Client: The target is a YhgA-like family transposase from Orientia tsutsugamushi, possibly a single domain: MIKKLKHDSLAKTIMSDPVAAQEFLEYYLPTDFKSLIDLSQIKVEQESYIEESLKKKYSDIVYKVATKKHGNAFIYILIEAQSTVDYWTALRLWRYTLLLCERHKKEKTKLPLVYNLVIYNGKEVYNAPRNLWIYLQIQ

The starting binder is a nanobody: DVQLVESGGGLVQPGGSLRLSCAASESISSIPVLAWYRQGPGEQRELVAVINKKRRIEYADSVKGRFTISRDNAKNMVYLLMSNLRPEDTAVYYCNRFFRGPWGQGTQVTVSS

Computed backbone of the complex, before any changes:
């Protein structure tokens, strides 16, 4: 039986370096979100929400960042290793976002601020839904 | 979108060297991460080397110590110097922004005796 290495381990390795992560996020995050946080004090968290059965297809990285006002924000990155588009990626991101929120919630406070990114590595135009509302039936 | 065109591939004997070049259609100085990928016959595309704009570099284990990525922001070029080539390095090589399409045609590297 041939053992296969995890896909995108190089991508996760470079994004786990706080300097590389800061440089990447400074380029890709929207200006409105960047204005709320301090990317110079980014911390890579050791948590992962990817199910074991999906670790050949996905990796994830959680960053904790200080907000400029009070408290912390999180940046959740889902890395798609395969060249194919997953139709349900937005639902998957929301599930992992809720798990992250649940892990970090504090009694009688608001949920933590979480920004989601998907890193996609494929030939095809990304054509899967990008928000939860597309999956919901609206009367 | 930045267009990236790969060149420099060819046929080489095992143990040989090649330098791949990647020409960008516009300035790369603001692009945070540039990368080389490869796709062998019947295989999935894999990430080979990455370089950020502060020149932090990472390599796949299979090429570490043999390949060198570099970027020349003044010439809008990315390079991959490949040495001690093996038959397993036979692939179409692609240059791209980290985790972004679209892909170019790539450049073929064939390592055979």
């Amino acid at each position: 039986m041939i053992k296969k290495l995890k896909h995108d381990s190089l991508a996760k390795t470079i994004m786990s370096d706080p300097v590389a992560a800061q440089e990447f996020l400074e380029y890709y995050l929207p200006t409105d979100f960047k204005s709320l946080i301090d990317l110079s004090q980014i911390k890579v968290e050791q948590e992962s929400y990817i199910e074991e059965s999906l670790k050949k297809k996905y990796s994830d990285i959680v960053y904790k960042v200080a907000t400029k006002k009070h408290g912390n924000a999180f940046i959740y990155i889902l890395i798609e290793a395969q060249s194919t588009v997953d139709y349900w990626t937005a639902l998957r991101l929301w599930r992992y976002t809720l798990l992250l929120c649940e892990r970090h919630k504090k009694e009688k406070t608001k949920l933590p601020l979480v920004y989601n990114l998907v890193i996609y590595n494929g030939k095809e135009v990304y054509n899967a839904p990008r928000n939860l509302w597309i999956y919901l039936q609206i009367q | 979108d930045v267009q990236l065109v790969e060149s420099g591939g060819g046929l080489v004997q095992p143990g040989g060297s090649l330098r791949l070049s990647c020409a960008a259609s516009e300035s790369i100085s603001s692009i945070p991460v540039l990368a080389w990928y490869r796709q062998g016959p019947g295989e999935q595309r894999e990430l080979v080397a990455v370089i950020n704009k502060k020149r932090r570099i990472e390599y796949a284990d299979s090429v570490k110590g043999r390949f060198t990525i570099s970027r020349d922001n003044a010439k809008n070029m990315v390079y991959l110097l490949m040495s001690n080539l093996r038959p397993e390095d036979t692939a179409v090589y692609y240059c791209n922004r980290f985790f972004r399409g679209p892909w170019g045609q790539g450049t073929q590297v064939t390592v055979s005796s």

With each chain numbered sequentially, how does it sit?

Consultant: All structures and outcomes here are computed predictions, not assay results. Binder L47, V50, E58 and F98 cover a nonpolar helical patch formed by target L10, A11, I14 and M15. Binder P32 rests on target E23, F24 and Y27, and binder R56 forms a salt bridge with target D17. Framework residues Y37, R45 and W103 meet the target's N121–K123 loop.

Client: The first step is S30V/K54D/F99M. Binder S30 grazes target Y27, K54 contacts target E23, and F99 lies against target A11, I79 and I119–N121. How does the favourability of binding respond?

Consultant: It is predicted to stay about level. The pose shifts: D54 leaves target E23, while M99 finds target L5, F24 and Y28. Gains may offset losses. The starting design stays.

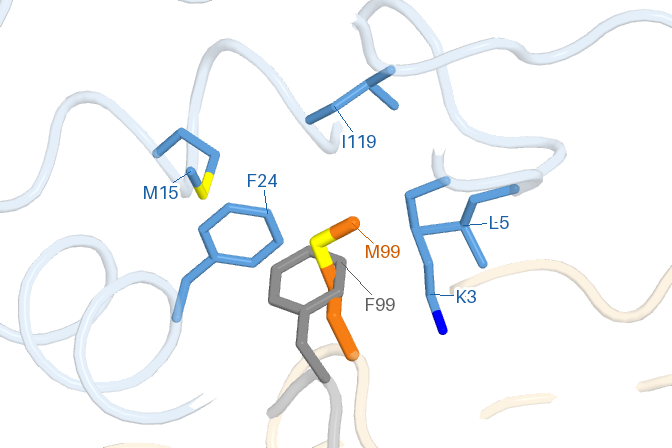
F99M near target L5, M15 and F24, old binder overlaid on the new pose, with the old side chain gray, the new orange and the target blue. Each close-up shows one of several predicted models, with close polar atoms joined by dashes; the discussion ignores those that don't recur across predictions.

Client: Binder S30 and Y59 only brush the target, while P32 sits on target E23, F24 and Y27. What would you expect from S30R/P32N/Y59W?

Consultant: Probably little change in strength, so it is not kept. In a shifted pose, N32 loses the aromatic contacts but gains a backbone hydrogen bond with target E23, perhaps compensating.

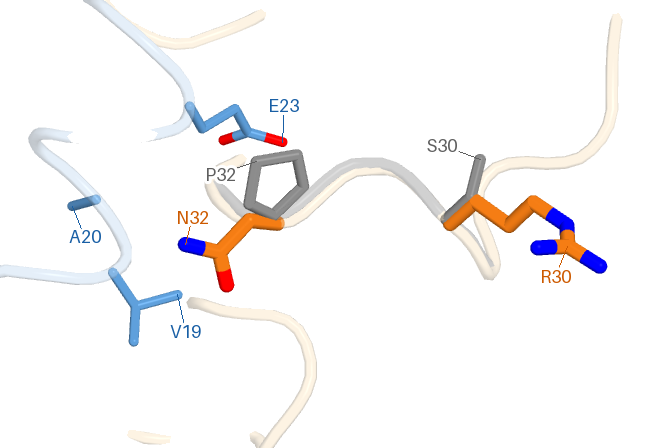
P32N and S30R near target V19, A20 and E23, old binder overlaid on the new pose.

Client: Binder R56 pairs with target D17, R97 hydrogen-bonds to target Y27, and F98 covers target A11, I14 and M15. Does R56I/R97D/F98L improve the binder?

Consultant: It appears not; predicted binding barely moves, and we keep the start. L98 loses most of its packing, but I56 meets target I14 and V19, and D97 hydrogen-bonds to target Y28, plausibly an even trade.

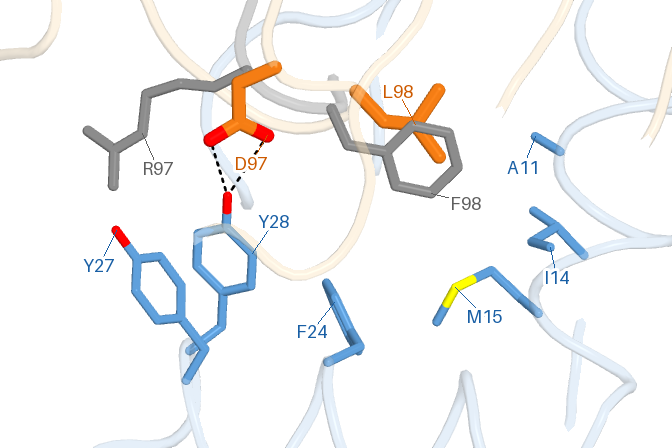
F98L and R97D near target I14, M15, Y27 and Y28.

Client: Binder N52, in CDR2, hardly reaches target A20. How does N52T affect favourability?

Consultant: It rises greatly in the prediction, giving the best design so far. T52 settles against target I14, as does binder R56. Threonine's methyl group likely suits this nonpolar spot better than an amide.

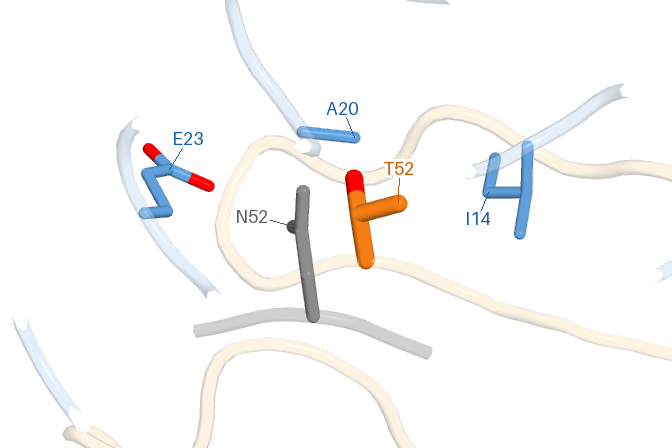
N52T near target I14, A20 and E23.

Client: On that design, binder P32 touches target E23, F24, Y27 and Y28, K54 pairs with target E23, and R56 touches target I14 and D17. Your expectation for P32G/K54R/R56K?

Consultant: Probably much weaker binding, so it is dropped. The pose moves. R54 keeps its salt bridge, but G32 loses nearly all contact, and K56 loses both target I14 and the D17 bridge. Either loss could contribute.

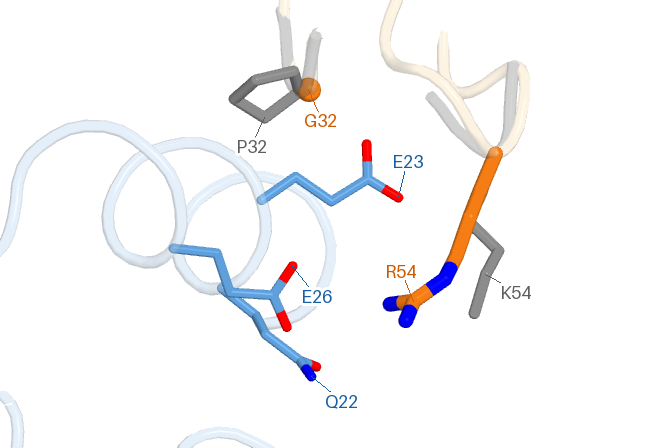
P32G and K54R near target Q22, E23 and E26, old binder overlaid on the new pose.

Client: Is R56F alone an improvement, replacing the arginine that spans target I14 and D17?

Consultant: It appears not; predicted binding worsens sharply, with no reliable pose. Isoleucine was tolerated in an earlier combination, so lost charge may be only part of it; a rigid ring may also fit badly.

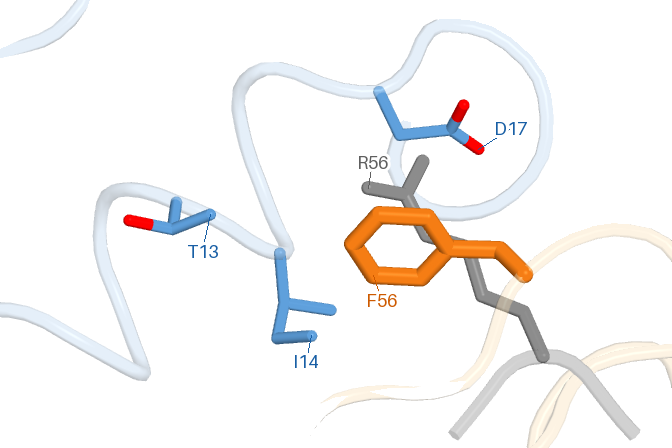
R56F near target T13, I14 and D17.

Client: Binder V33 skims target F24, T52 touches target I14, and R56 bridges to target D17. Where does V33A/T52N/R56K take favourability?

Consultant: Far down, by prediction, and the binding position becomes uncertain. Undoing the helpful threonine is a likely cause, though the other mutations may add to it.

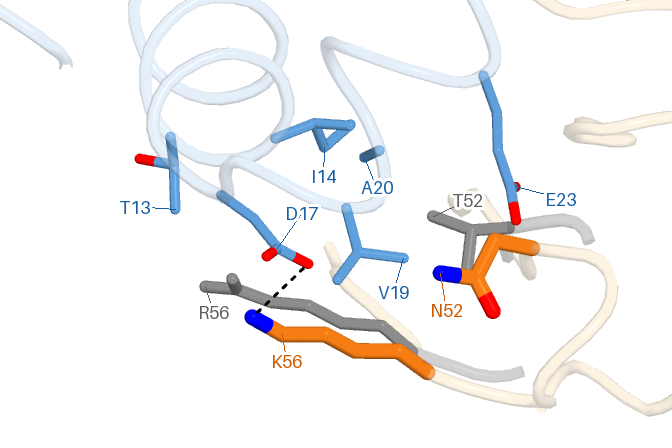
R56K and T52N near target I14, D17, A20 and E23.

Client: Binder F98 nestles among target A11, I14, M15 and F24. What should F98Y do to binding strength?

Consultant: Probably weaken it greatly. Y98 hydrogen-bonds to the backbone of target A11 but loses I14 and F24, and binder W103 loses its bond to target G122. The added hydroxyl seems ill suited to this nonpolar pocket.

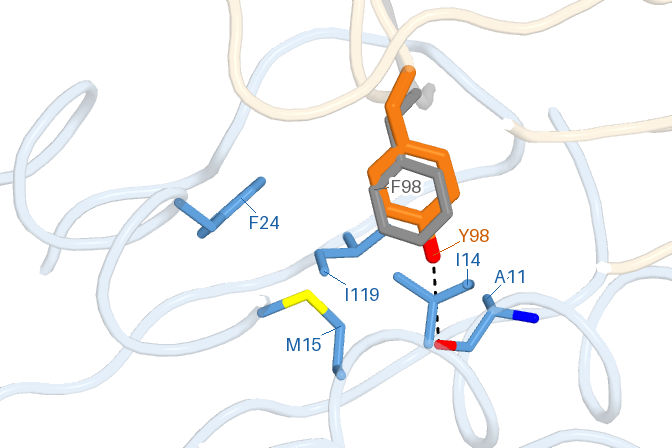
F98Y near target A11, I14, M15 and F24.

Client: Binder T52 rests on target I14, while Y59 and F99 lightly touch target L10 and I119 respectively. Does T52Y/Y59G/F99I help?

Consultant: Apparently not; modelled binding is far worse, and no dependable pose emerges. Tyrosine may be too bulky at 52, but the mutations cannot be separated. N52T alone remains the best design so far.

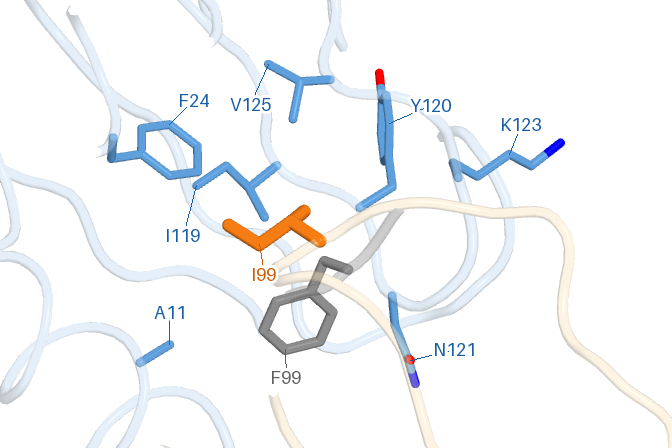
F99I near target F24, I119 and Y120, with the variant overlaid on the earlier pose.

Client: Binder I31 and V33 just reach target Y27 and F24 respectively, and K54 pairs with target E23. How does favourability change with I31L/V33L/K54R?

Consultant: It is predicted to go up, and all three carry forward. L31 now presses on target Y27 and L33 on target F24, while R54 keeps the salt bridge. Leucine's reach may improve the aromatic packing, though no mutation is isolated.

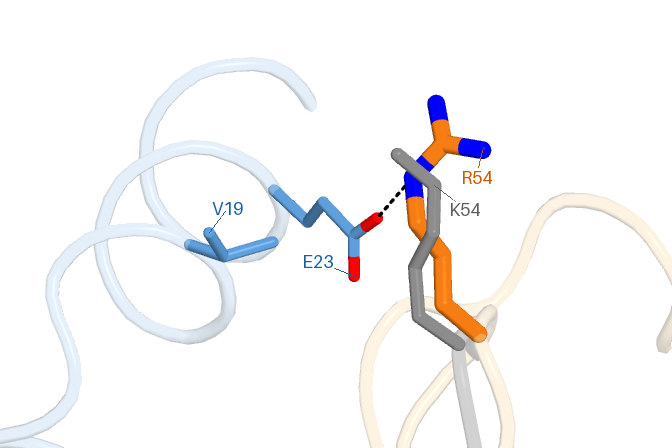
K54R near target V19 and E23.

Client: What do you expect from P32G alone, where the proline meets target E23, F24, Y27 and Y28?

Consultant: Probably weaker binding, so proline stays. G32 only brushes the helix, and binder L31 loses target Y27, despite new backbone hydrogen bonds nearby. Glycine likely removes packing and loosens CDR1.

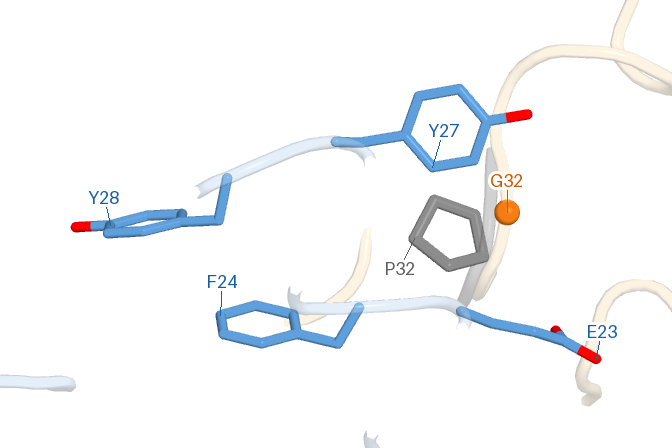
P32G near target E23, F24, Y27 and Y28.

Client: Binder K53 grazes target E23, I57 has no lasting contact, and E58 touches target L10 and T13. Is K53R/I57T/E58D better?

Consultant: It appears not; predicted binding is about the same, and nothing carries forward. R53 gains a salt bridge to target E23, while the shorter D58 keeps L10 but loses T13. These may cancel.

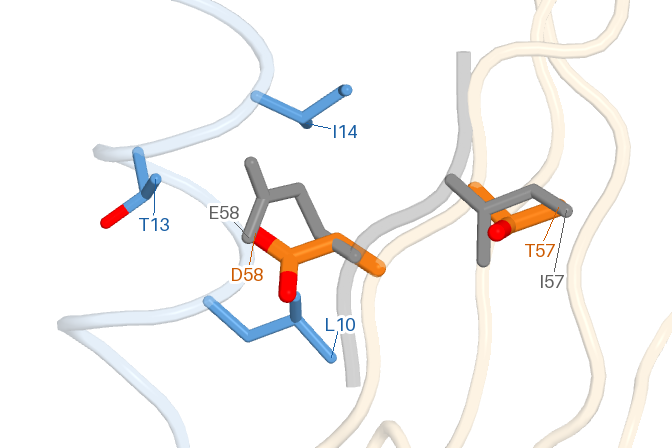
E58D and I57T near target L10, T13 and I14.

Client: Next is I57A/E58F/F98L, with binder I57 free, E58 on target L10 and T13, and F98 in its nonpolar pocket. What happens to favourability?

Consultant: It is essentially unaffected in the model, so these are left out. L98 keeps only target I14, but F58 reaches target I14, D17 and A20, and binder F99 picks up target M15, possibly making up the difference.

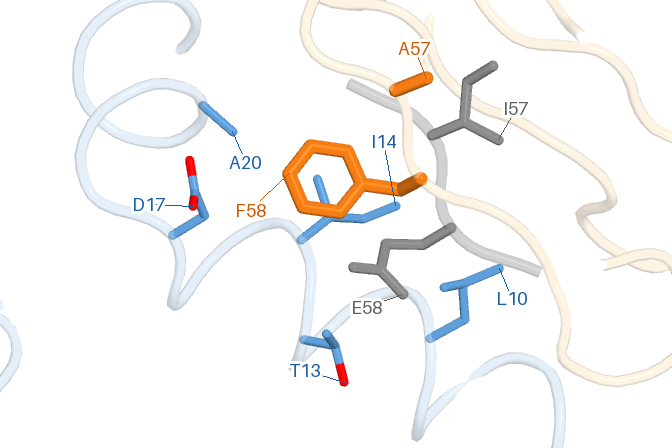
E58F and I57A near target L10, I14, D17 and A20.

Client: Binder P32 lies on the target's E23–Y28 stretch, T52 on target I14, and R100 on target Y28. Your forecast for P32G/T52I/R100G?

Consultant: Probably a large weakening. The pose shifts, both glycines make little contact, and I52 trades target I14 for A20. P32G already hurts alone, and losing that I14 contact may compound it.

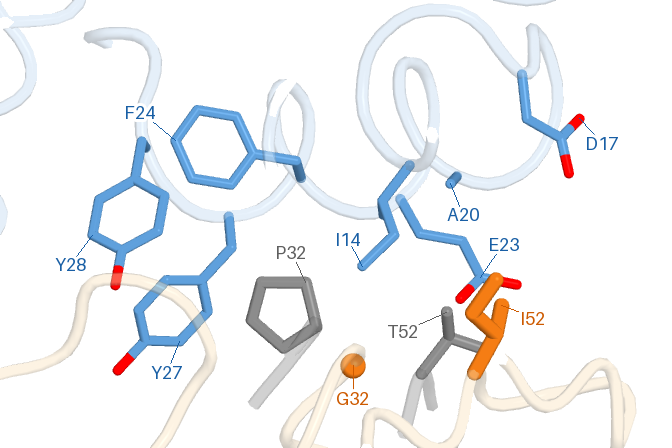
P32G and T52I near target I14, A20, E23 and Y27, old binder overlaid on the new pose.

Client: Binder S29 has no stable contact, K53 skims target E23, and R100 leans on target Y28. Does S29R/K53R/R100G improve matters?

Consultant: It appears so; predicted binding strengthens, making this the best design so far. The new residues scarcely touch the target, so their own contacts don't explain it. Binder F99 moves onto target F24 and Y28, perhaps given room by G100.

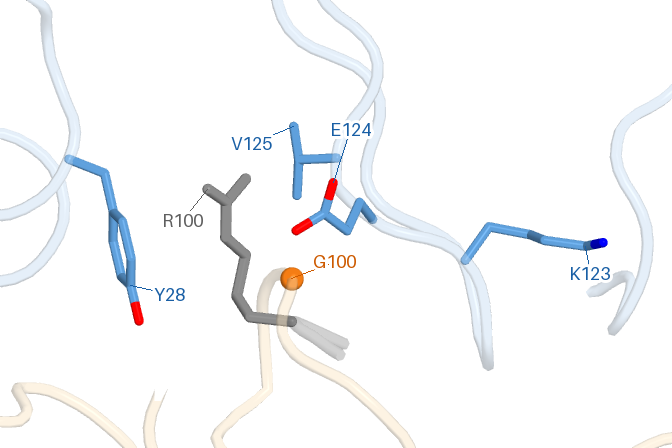
R100G near target Y28, K123, E124 and V125.

Client: Binder E58 now lies along target L10, T13 and I14. What does E58Y do to favourability?

Consultant: It is predicted to fall, so glutamate stays. Y58 swings toward target D17 and A20, hydrogen-bonding to D17. Binder T52 loses target I14, and R54 its salt bridge. Phenylalanine was tolerated in combination, so the hydroxyl may be what unsettles CDR2.

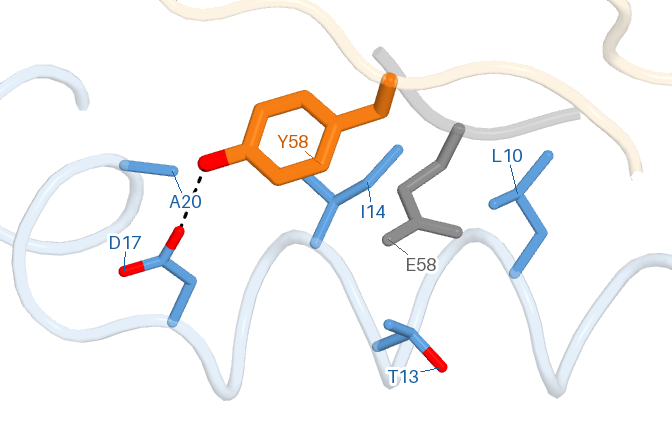
E58Y near target L10, I14, D17 and A20.

Client: Which design is best overall?

Consultant: The one carrying S29R/I31L/V33L/N52T/K53R/K54R/R100G: DVQLVESGGGLVQPGGSLRLSCAASESIRSLPLLAWYRQGPGEQRELVAVITRRRRIEYADSVKGRFTISRDNAKNMVYLLMSNLRPEDTAVYYCNRFFGGPWGQGTQVTVSS

It is predicted to bind far better than the start, with moderate confidence in the interface.

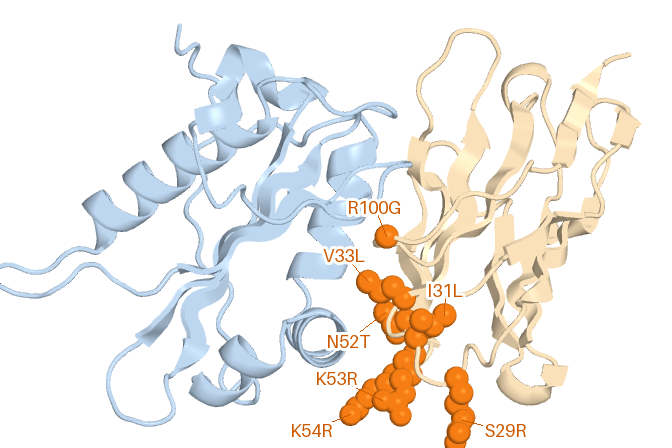
The final complex, target pale blue and binder pale orange, with side chains that differ from the start as orange spheres.

Client: What does this target want from a binder?

Consultant: The predictions favour nonpolar cover for its helices, with positive charges alongside. Around target L10, A11, I14 and M15, that means binder L47, V50, F98 and especially the small T52. Target F24, Y27 and Y28 suit binder L31, P32 and F99. Target D17 and E23 pair with binder R56 and R54, while framework Q44, R45 and W103 hydrogen-bond to the target's S83 and G122 loops.

They disfavour glycine at binder position 32, phenylalanine at 56, and tyrosine at 58 or 98. Bulkier residues at 52 and lysine at 56 also look risky, though tested only in combinations. Here, a new hydrogen bond does not appear to repay disturbed nonpolar packing.